# Point mutations in a minibinder against a Kribbella DUF3892 protein

The target is a DUF3892 domain-containing protein from Kribbella, possibly a single domain of it: MSLASQSMVLVTAIRLANGHDDLDGVTTVRWEGNAGPEESSIGDLVVWIARSRGHAYLQWPSGQRGPRLQVANQRTRRSVRSGLTADGSDGLLSLPRF

The starting design is a 94-residue minibinder: LLRIMRRALEEMRRARDRAYPLVTNRLRIARDIYIEEGDEKQAKDMVRMIIEGLRIFIERVGSSPTAEEFIRELEKAATDEEALKRLIRAVGRL

A model of the two together, with the target as the first chain:
């Protein structure tokens, strides 16, 4: 199931490029599809959010809803962010890695 | 509505189908979006995702009049704010 067919997604995990620990390093997201987990590149997610005007949220391991994802400019490309947590890091970086 | 919802959830639970945690979490998320953000449109979008998840469950099990009844109530909630409010209230009682 492609990201383009979704009206909303809940992002449950991220992949970081080797040696990276910041938003610039997020390359891939996992989201919970109705038929199972799906994976999309950060570039595809950016395009999808821009066209759908923000229909993505984080989903914590508890199952609870996290913040809405927004397109953001990063040093080298457009990416996404969810906003800062209490410790000053972005909530996207708090998700499990895969 | 609460009884209809509970029966559908229980059927998925008894079947040990992945739909049970998926639909349960999404119902709670729809409530949270509506209550915490006041965002009727996004809550309805989540309801549409729940409907699709139930349809996939029905396909896996072949037939579920219980899930179909719940879908009919969810379709009302996806298009009518008063129906959405009734759904949100019922979810709060889970």
């Amino acid at each position: 199931m492609s990201l383009a067919s979704q009206s909303m997604v809940l992002v449950t995990a991220i992949r970081l490029a080797n040696g990276h620990d910041d938003l610039d390093g997020v390359t891939t997201v996992r989201w919970e599809g109705n038929a199972g987990p799906e994976e999309s590149s950060i570039g595809d997610l950016v395009v999808w959010i821009a066209r759908s005007r923000g229909h993505a949220y984080l989903q914590w391991p508890s199952g609870q809803r996290g913040p809405r994802l927004q397109v953001a400019n990063q040093r080298t490309r457009r990416s996404v962010r969810s906003g800062l947590t209490a410790d000053g890091s972005d909530g996207l970086l708090s998700l499990p890695r895969f | 509505l609460l009884r209809i919802m509970r029966r559908a959830l229980e059927e998925m639970r008894r079947a040990r189908d992945r739909a049970y945690p998926l639909v349960t979490n999404r119902l709670r998320i729809a409530r949270d979006i509506y209550i915490e953000e006041g965002d009727e449109k996004q809550a309805k979008d989540m309801v549409r995702m729940i409907i699709e998840g139930l349809r996939i469950f029905i396909e896996r099990v072949g037939s579920s009049p219980t899930a179909e009844e719940f879908i009919r109530e969810l379709e009302k909630a996806a298009t009518d704010e008063e129906a959405l409010k009734r759904l949100i209230r019922a979810v709060g009682r889970l």

The site spans target strands carrying M8, L10, E32, H55, Y57 and Q59, and loops carrying Q6, S7, N34, A35, G63, R65 and R68. The binder meets it mainly through helix 2 (including positions 18 to 37) and helix 3 (including 42 to 56). All structures and effects on binding come from a predictive model, not from experiment. Each candidate is built on, and compared with, the current lead, initially the starting design.

## N25->S and Q42->E

Binder N25 grazes target Q59 and G63, while binder Q42 rests against target M8 and hydrogen-bonds to H55. Together, the mutations are predicted to impair binding and are dropped. S25 bonds to target Q59 and E42 adds a bond to Y57, but binder I33 leaves Y57 and binder D39 loses its salt bridge to target R68. These losses may outweigh the gains, though neither mutation can be blamed individually.

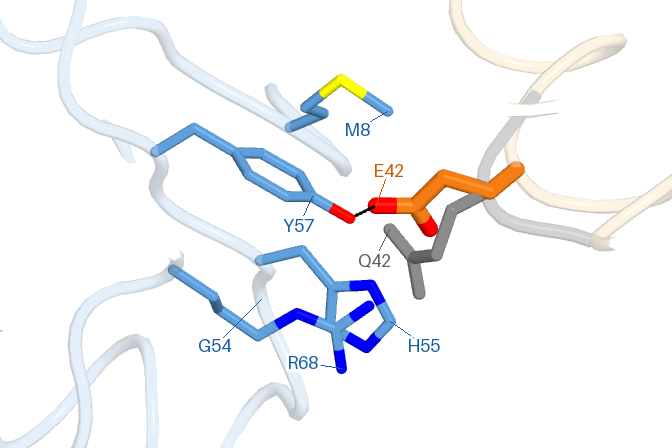
Q42->E beside target M8, H55, Y57 and R68, with the old side chain gray, the new one orange and target residues blue. Only one of the repeated predictions is pictured each time, with dashes for its possible hydrogen bonds; only those that persist from model to model count as bonds in the text.

## I29->V

Binder I29 lies against target L10, Q59 and R65. With valine, computed binding goes down. V29 retains L10 and R65 but not Q59, suggesting that isoleucine's extra carbon helps fill this space.

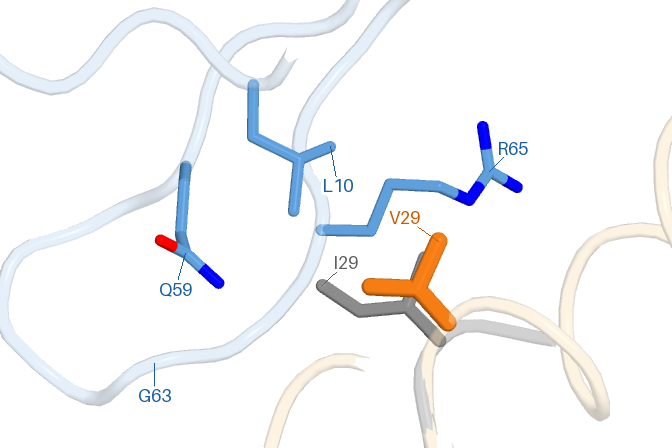
I29->V with target L10, Q59 and R65.

## E36->K

Binder E36 makes only glancing contact with target R65. The lysine candidate is inferior by the score. K36 finds no lasting partner, the salt bridge from binder D32 to R65 disappears, and binder I29 and I33 lose nonpolar contacts. A positive charge near the arginine plausibly unsettles this region.

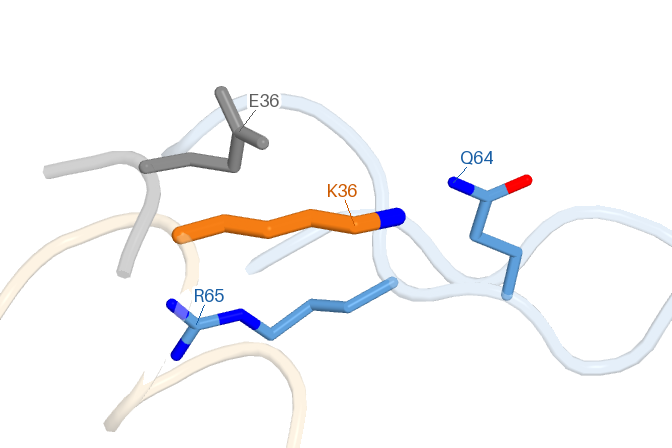
E36->K near target Q64 and R65.

## Q42->P

Binder Q42 contacts target M8 and H55, hydrogen-bonding to the latter. Proline is predicted to be tolerated, with no real change, so the starting design remains the current lead. P42 still touches H55, while other contacts are traded: binder D45 reaches target S7 and binder D32 loses its salt bridge. The hydrogen bond to H55 appears dispensable.

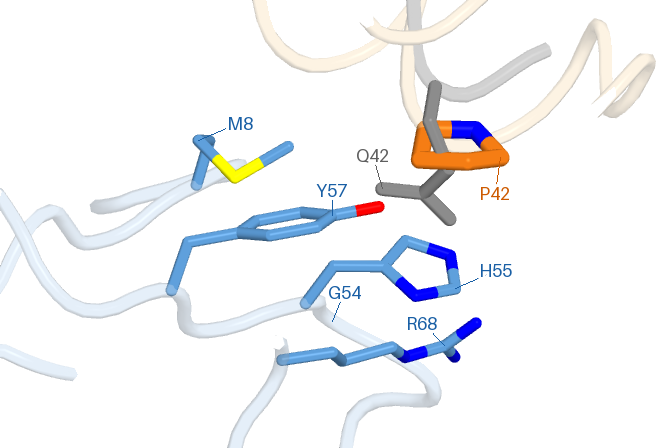
Q42->P with target M8, H55 and Y57.

## D32->A

Binder D32 forms a salt bridge with target R65. Predicted affinity decreases with alanine. A32 hardly reaches the arginine, and the bridge from binder D39 to target R68 also goes. The likeliest cost is removing a negative partner from this basic loop.

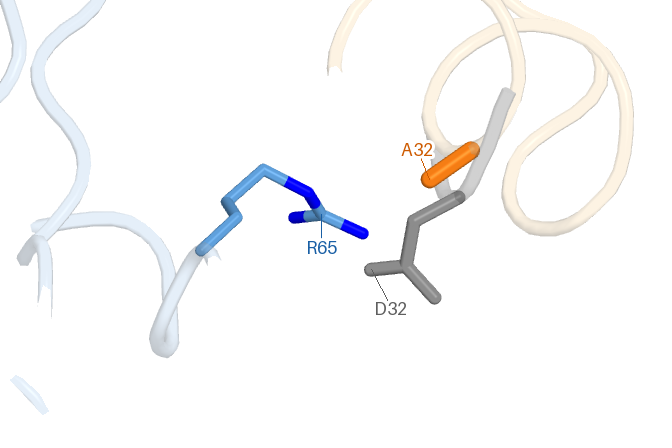
D32->A opposite target R65.

## L22->V

Binder L22 sits against target E32 and N34. Valine is predicted to be damaging. It keeps only the E32 contact, probably because the shorter side chain cannot span both residues.

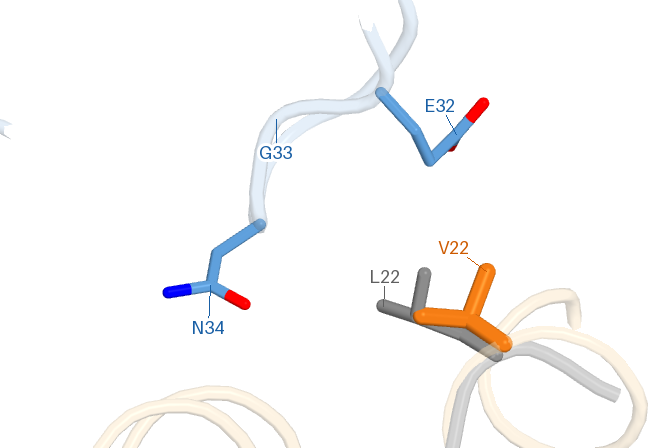
L22->V beside target E32, G33 and N34.

## M46->I and M49->Q

Both binder methionines contact target M8, and M46 also reaches L10. Predicted affinity increases, and this candidate becomes the current lead. I46 stays on M8, while Q49 hydrogen-bonds to target Q6, S7 and the M8 backbone, and uses its own backbone to bond to N34.

The binder also repositions: its N25 gains target L10 as its I29 loses it, and its R18 reaches target G36. An amide suits exposed polar groups, which may explain the improvement, but the two mutations are not tested separately.

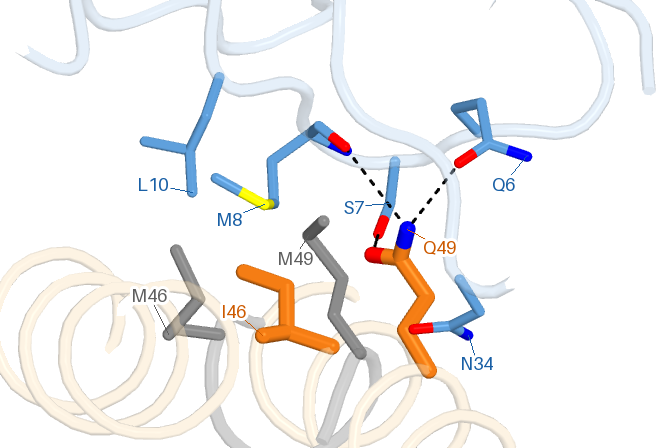
M46->I and M49->Q with target Q6, S7, M8, L10 and N34.

## E37->K and E52->A

In the current lead, binder E37 forms a salt bridge with target R68, and binder E52 brushes target N34. The pair is inferior by the score and is discarded. K37 puts a positive charge beside R68, A52 remains peripheral, and binder L22 and R26 let go of target E32. Repulsion is a reasonable explanation, although the alanine may contribute.

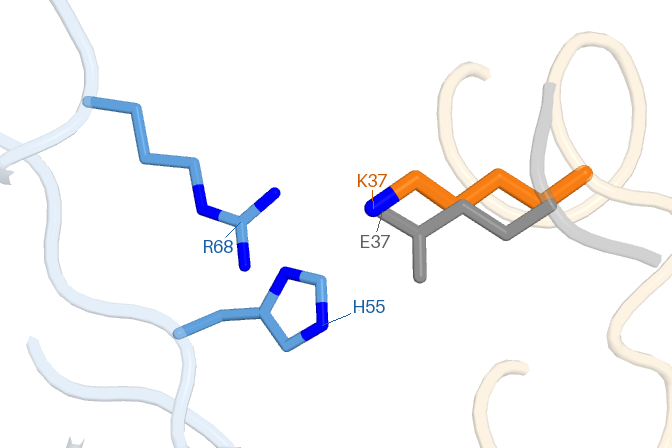
E37->K near target H55 and R68.

## I56->A

Binder I56 covers target N34 and A35. Computed binding falls on mutation to alanine. A56 only skims N34 and appears too small to cover this loop.

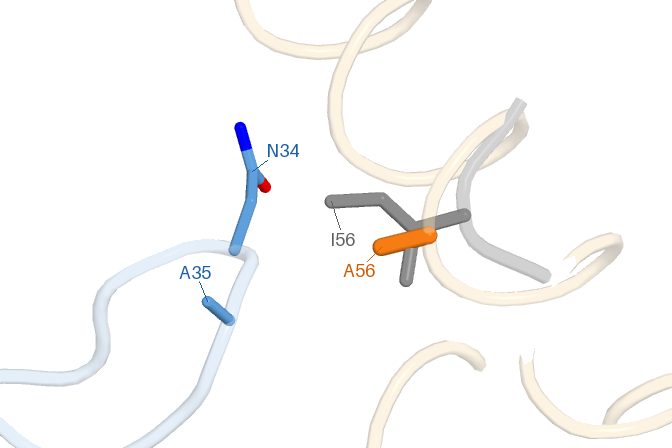
I56->A beside target N34 and A35.

## G53->A

Binder G53 lies at the edge of contact with target N34. Alanine is predicted to impair binding. Its own contact is similarly faint, but binder L22 and R26 lose target E32. Even a methyl group may disturb the fit here.

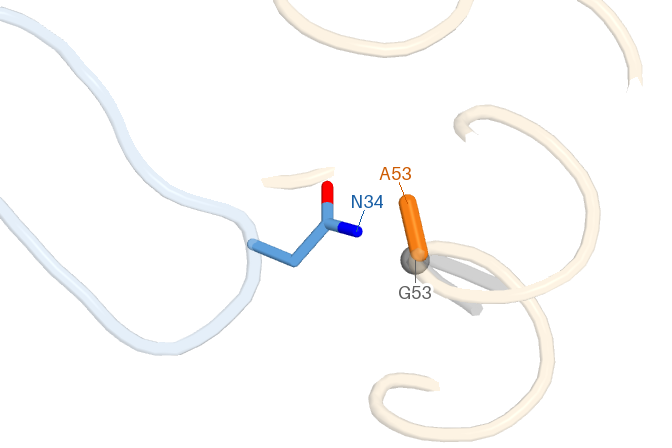
G53->A next to target N34.

## E52->D

Binder E52 has marginal contact with target N34. Aspartate leaves predicted affinity essentially unchanged and is not adopted. The contact stays marginal, so the length of this acidic side chain seems unimportant.

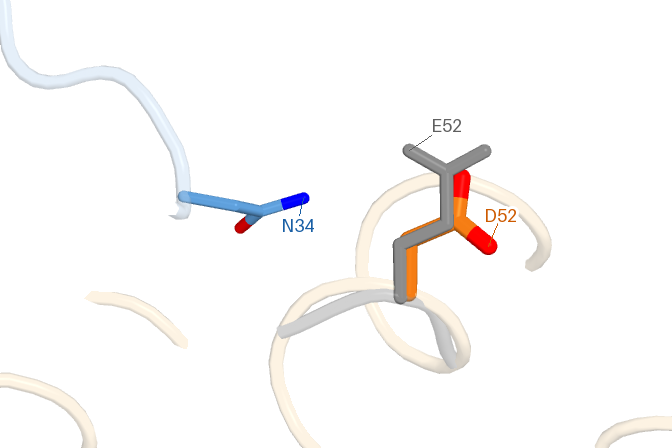
E52->D near target N34.

## L22->M and N25->S

Binder L22 touches target E32. Binder N25 now lies against target L10 and R65 and hydrogen-bonds to Q59 and the G63 backbone. This candidate is far inferior by the score. The model cannot place it reliably, so no new contacts can be read. Serine may be too short to sustain the asparagine's network, but methionine could also be responsible.

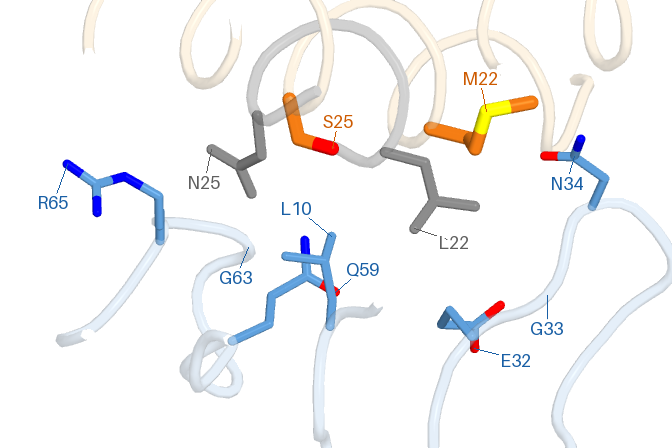
L22->M and N25->S with target L10, E32, Q59, G63 and R65.

## G53->K

Binder G53 is close to target N34 but scarcely engages it. With lysine, computed binding drops sharply, and the binder's placement becomes uncertain. Taken with the alanine result, this suggests there is little room for a side chain, although no modelled contact demonstrates a clash.

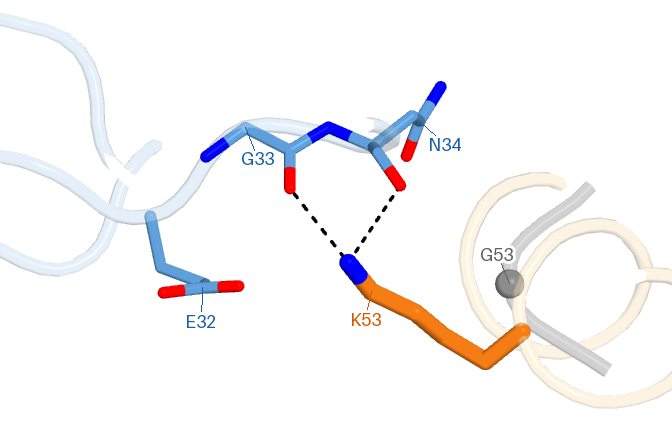
G53->K by target E32, G33 and N34.

## Q42->M

In the current lead, binder Q42 rests on target H55 and hydrogen-bonds to it and to the S7 backbone. Methionine is predicted to improve binding and is carried forward. M42 makes packing contacts with both residues, binder L22 moves from target E32 to L10, and binder R26 loses its bond to the E32 backbone. As the proline candidate suggested, hydrogen bonding seems optional at position 42, and a flexible nonpolar chain may fit better against the histidine ring.

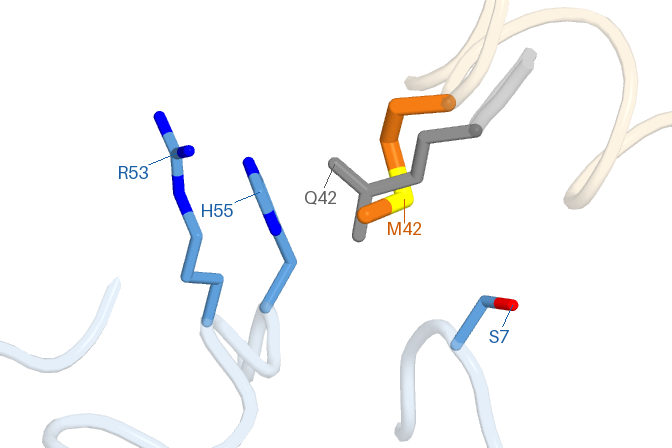
Q42->M with target S7, R53 and H55.

## R26->S

Binder R26 leans on target M8 and hydrogen-bonds to N34. Serine is predicted to be advantageous, making this the current lead. S26 has little contact with M8, while binder Q49 gains a bond to the target S7 backbone. Binder N25 loses a bond to the target R65 backbone, and binder M42 leaves S7. Removing a bulky arginine may let neighbouring residues settle, but the contacts do not clearly explain the gain.

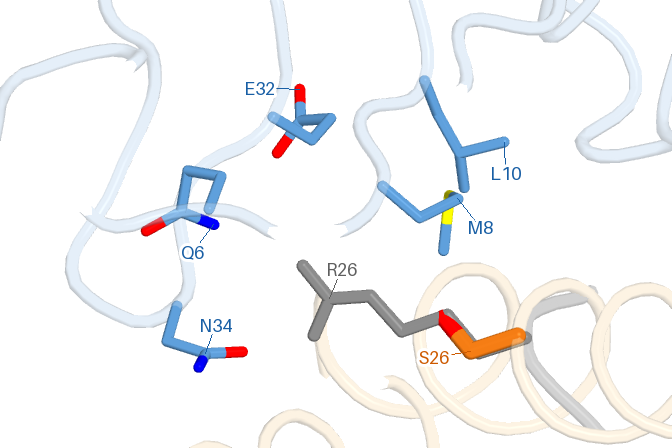
R26->S with target M8, L10, E32 and N34.

## R28->Q

Binder R28 has no persistent partner on the target. Glutamine leaves computed binding about level and is not kept. Q28 likewise stays out of the interface, which probably explains the tolerance, though binder L22 loses target L10.

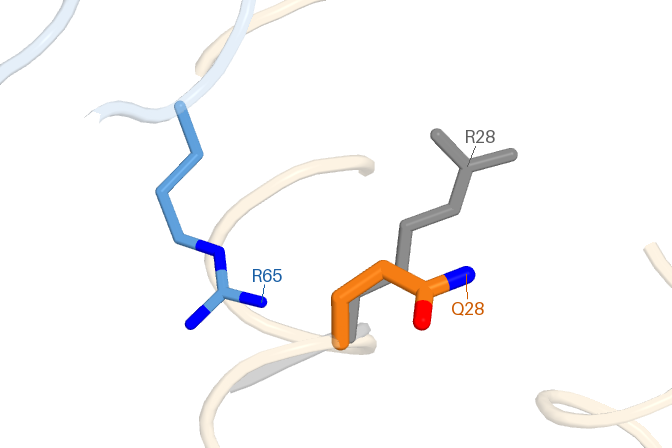
R28->Q in the vicinity of target R65.

## E37->Q and E52->I

Binder E37 pairs with target R68, while binder E52 just reaches target N34. Predicted affinity decreases, and the current lead stands. Q37 forfeits the salt bridge, I52 makes fuller contact with N34, and binder L22 loses target L10. The lost charge pair is a likely cause, but both candidates that alter E37 also alter E52, so its role is not isolated.

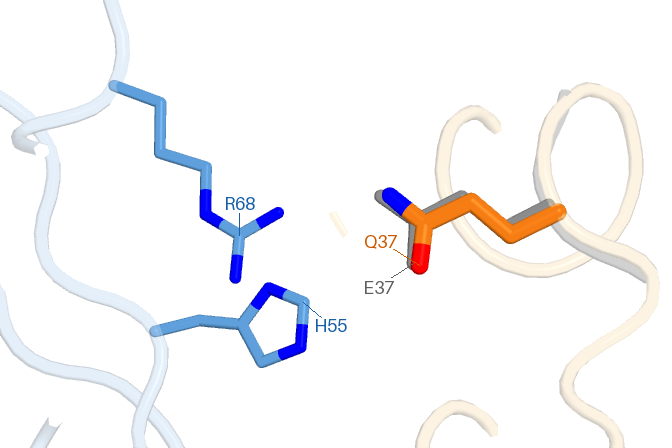
E37->Q near target H55 and R68.

## R18->P

Binder R18 forms a salt bridge with target E32, hydrogen-bonds to the backbones of G33 and N34, and lies over G36. The proline mutation is predicted to be damaging. P18 maintains none of these contacts. Proline lacks arginine's reach, charge and hydrogen-bond donors, and it may also distort helix 2.

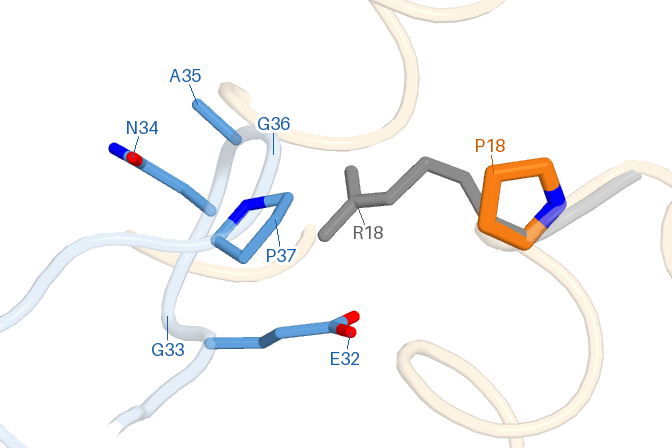
R18->P with target E32, G33, N34 and G36.

## I56->T

Binder I56 rests against target N34 and A35. Threonine is neither superior nor inferior by the score and is not adopted. T56 preserves both contacts, and binder R60 gains a bond to the N34 backbone, while binder Q49 loses its bond to N34 and binder L22 leaves target L10. Given the alanine result, a branched side chain large enough to reach the loop seems more important than a purely nonpolar one.

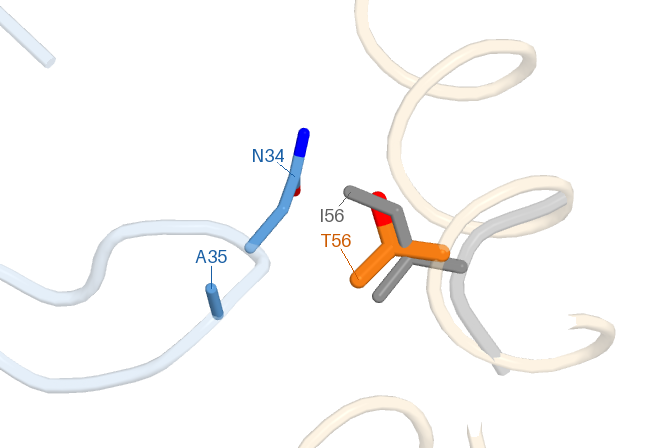
I56->T beside target N34 and A35.

## The resulting design

The best design carries R26->S, Q42->M, M46->I and M49->Q. It is far superior to the starting design by the score, and its interface is predicted with confidence.

Its sequence is: LLRIMRRALEEMRRARDRAYPLVTNSLRIARDIYIEEGDEKMAKDIVRQIIEGLRIFIERVGSSPTAEEFIRELEKAATDEEALKRLIRAVGRL

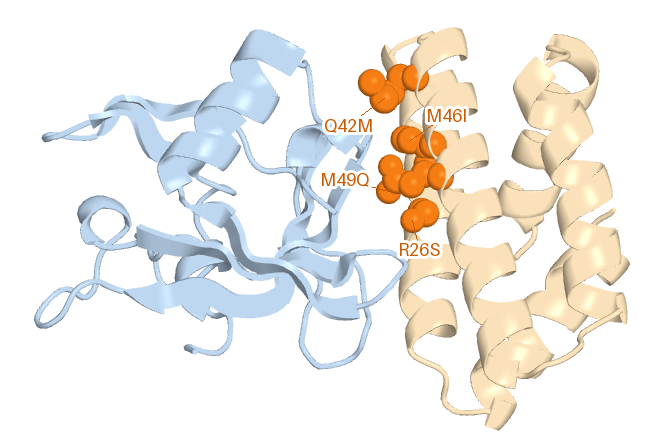
The whole final complex, with the target pale blue, the binder pale orange and side chains that differ from the start as orange spheres.

## What the target asks of a binder

The predictions favor charge complementarity along helix 2: arginine at binder position 18 for target E32 and the adjoining backbone, and acidic residues at 32 and, less certainly, 37 for target R65 and R68. Between these, they favor leucine at 22 and isoleucine at 29 over valine, facing target L10 and the M8, Y57 and R65 surface, respectively. Binder N25 bonds to target Q59 and G63, and binder I33 meets target H55, though neither is tested alone. Serine is preferred to arginine at 26.

On helix 3, the predictions favor methionine at 42 against target H55, and the combination of I46 on target M8 with Q49 bonding to the backbone of target S7 and M8. Near target N34 and A35, they favor glycine at binder position 53 and isoleucine or threonine at 56. Binder positions 28 and 52 accept the modest substitutions tested singly.

The changes to avoid, by these predictions, are lysine near the target's arginine loop, removal of salt-bridge partners, trimming of the side chains at binder positions 22 and 29, alanine at 56, and added bulk at 53.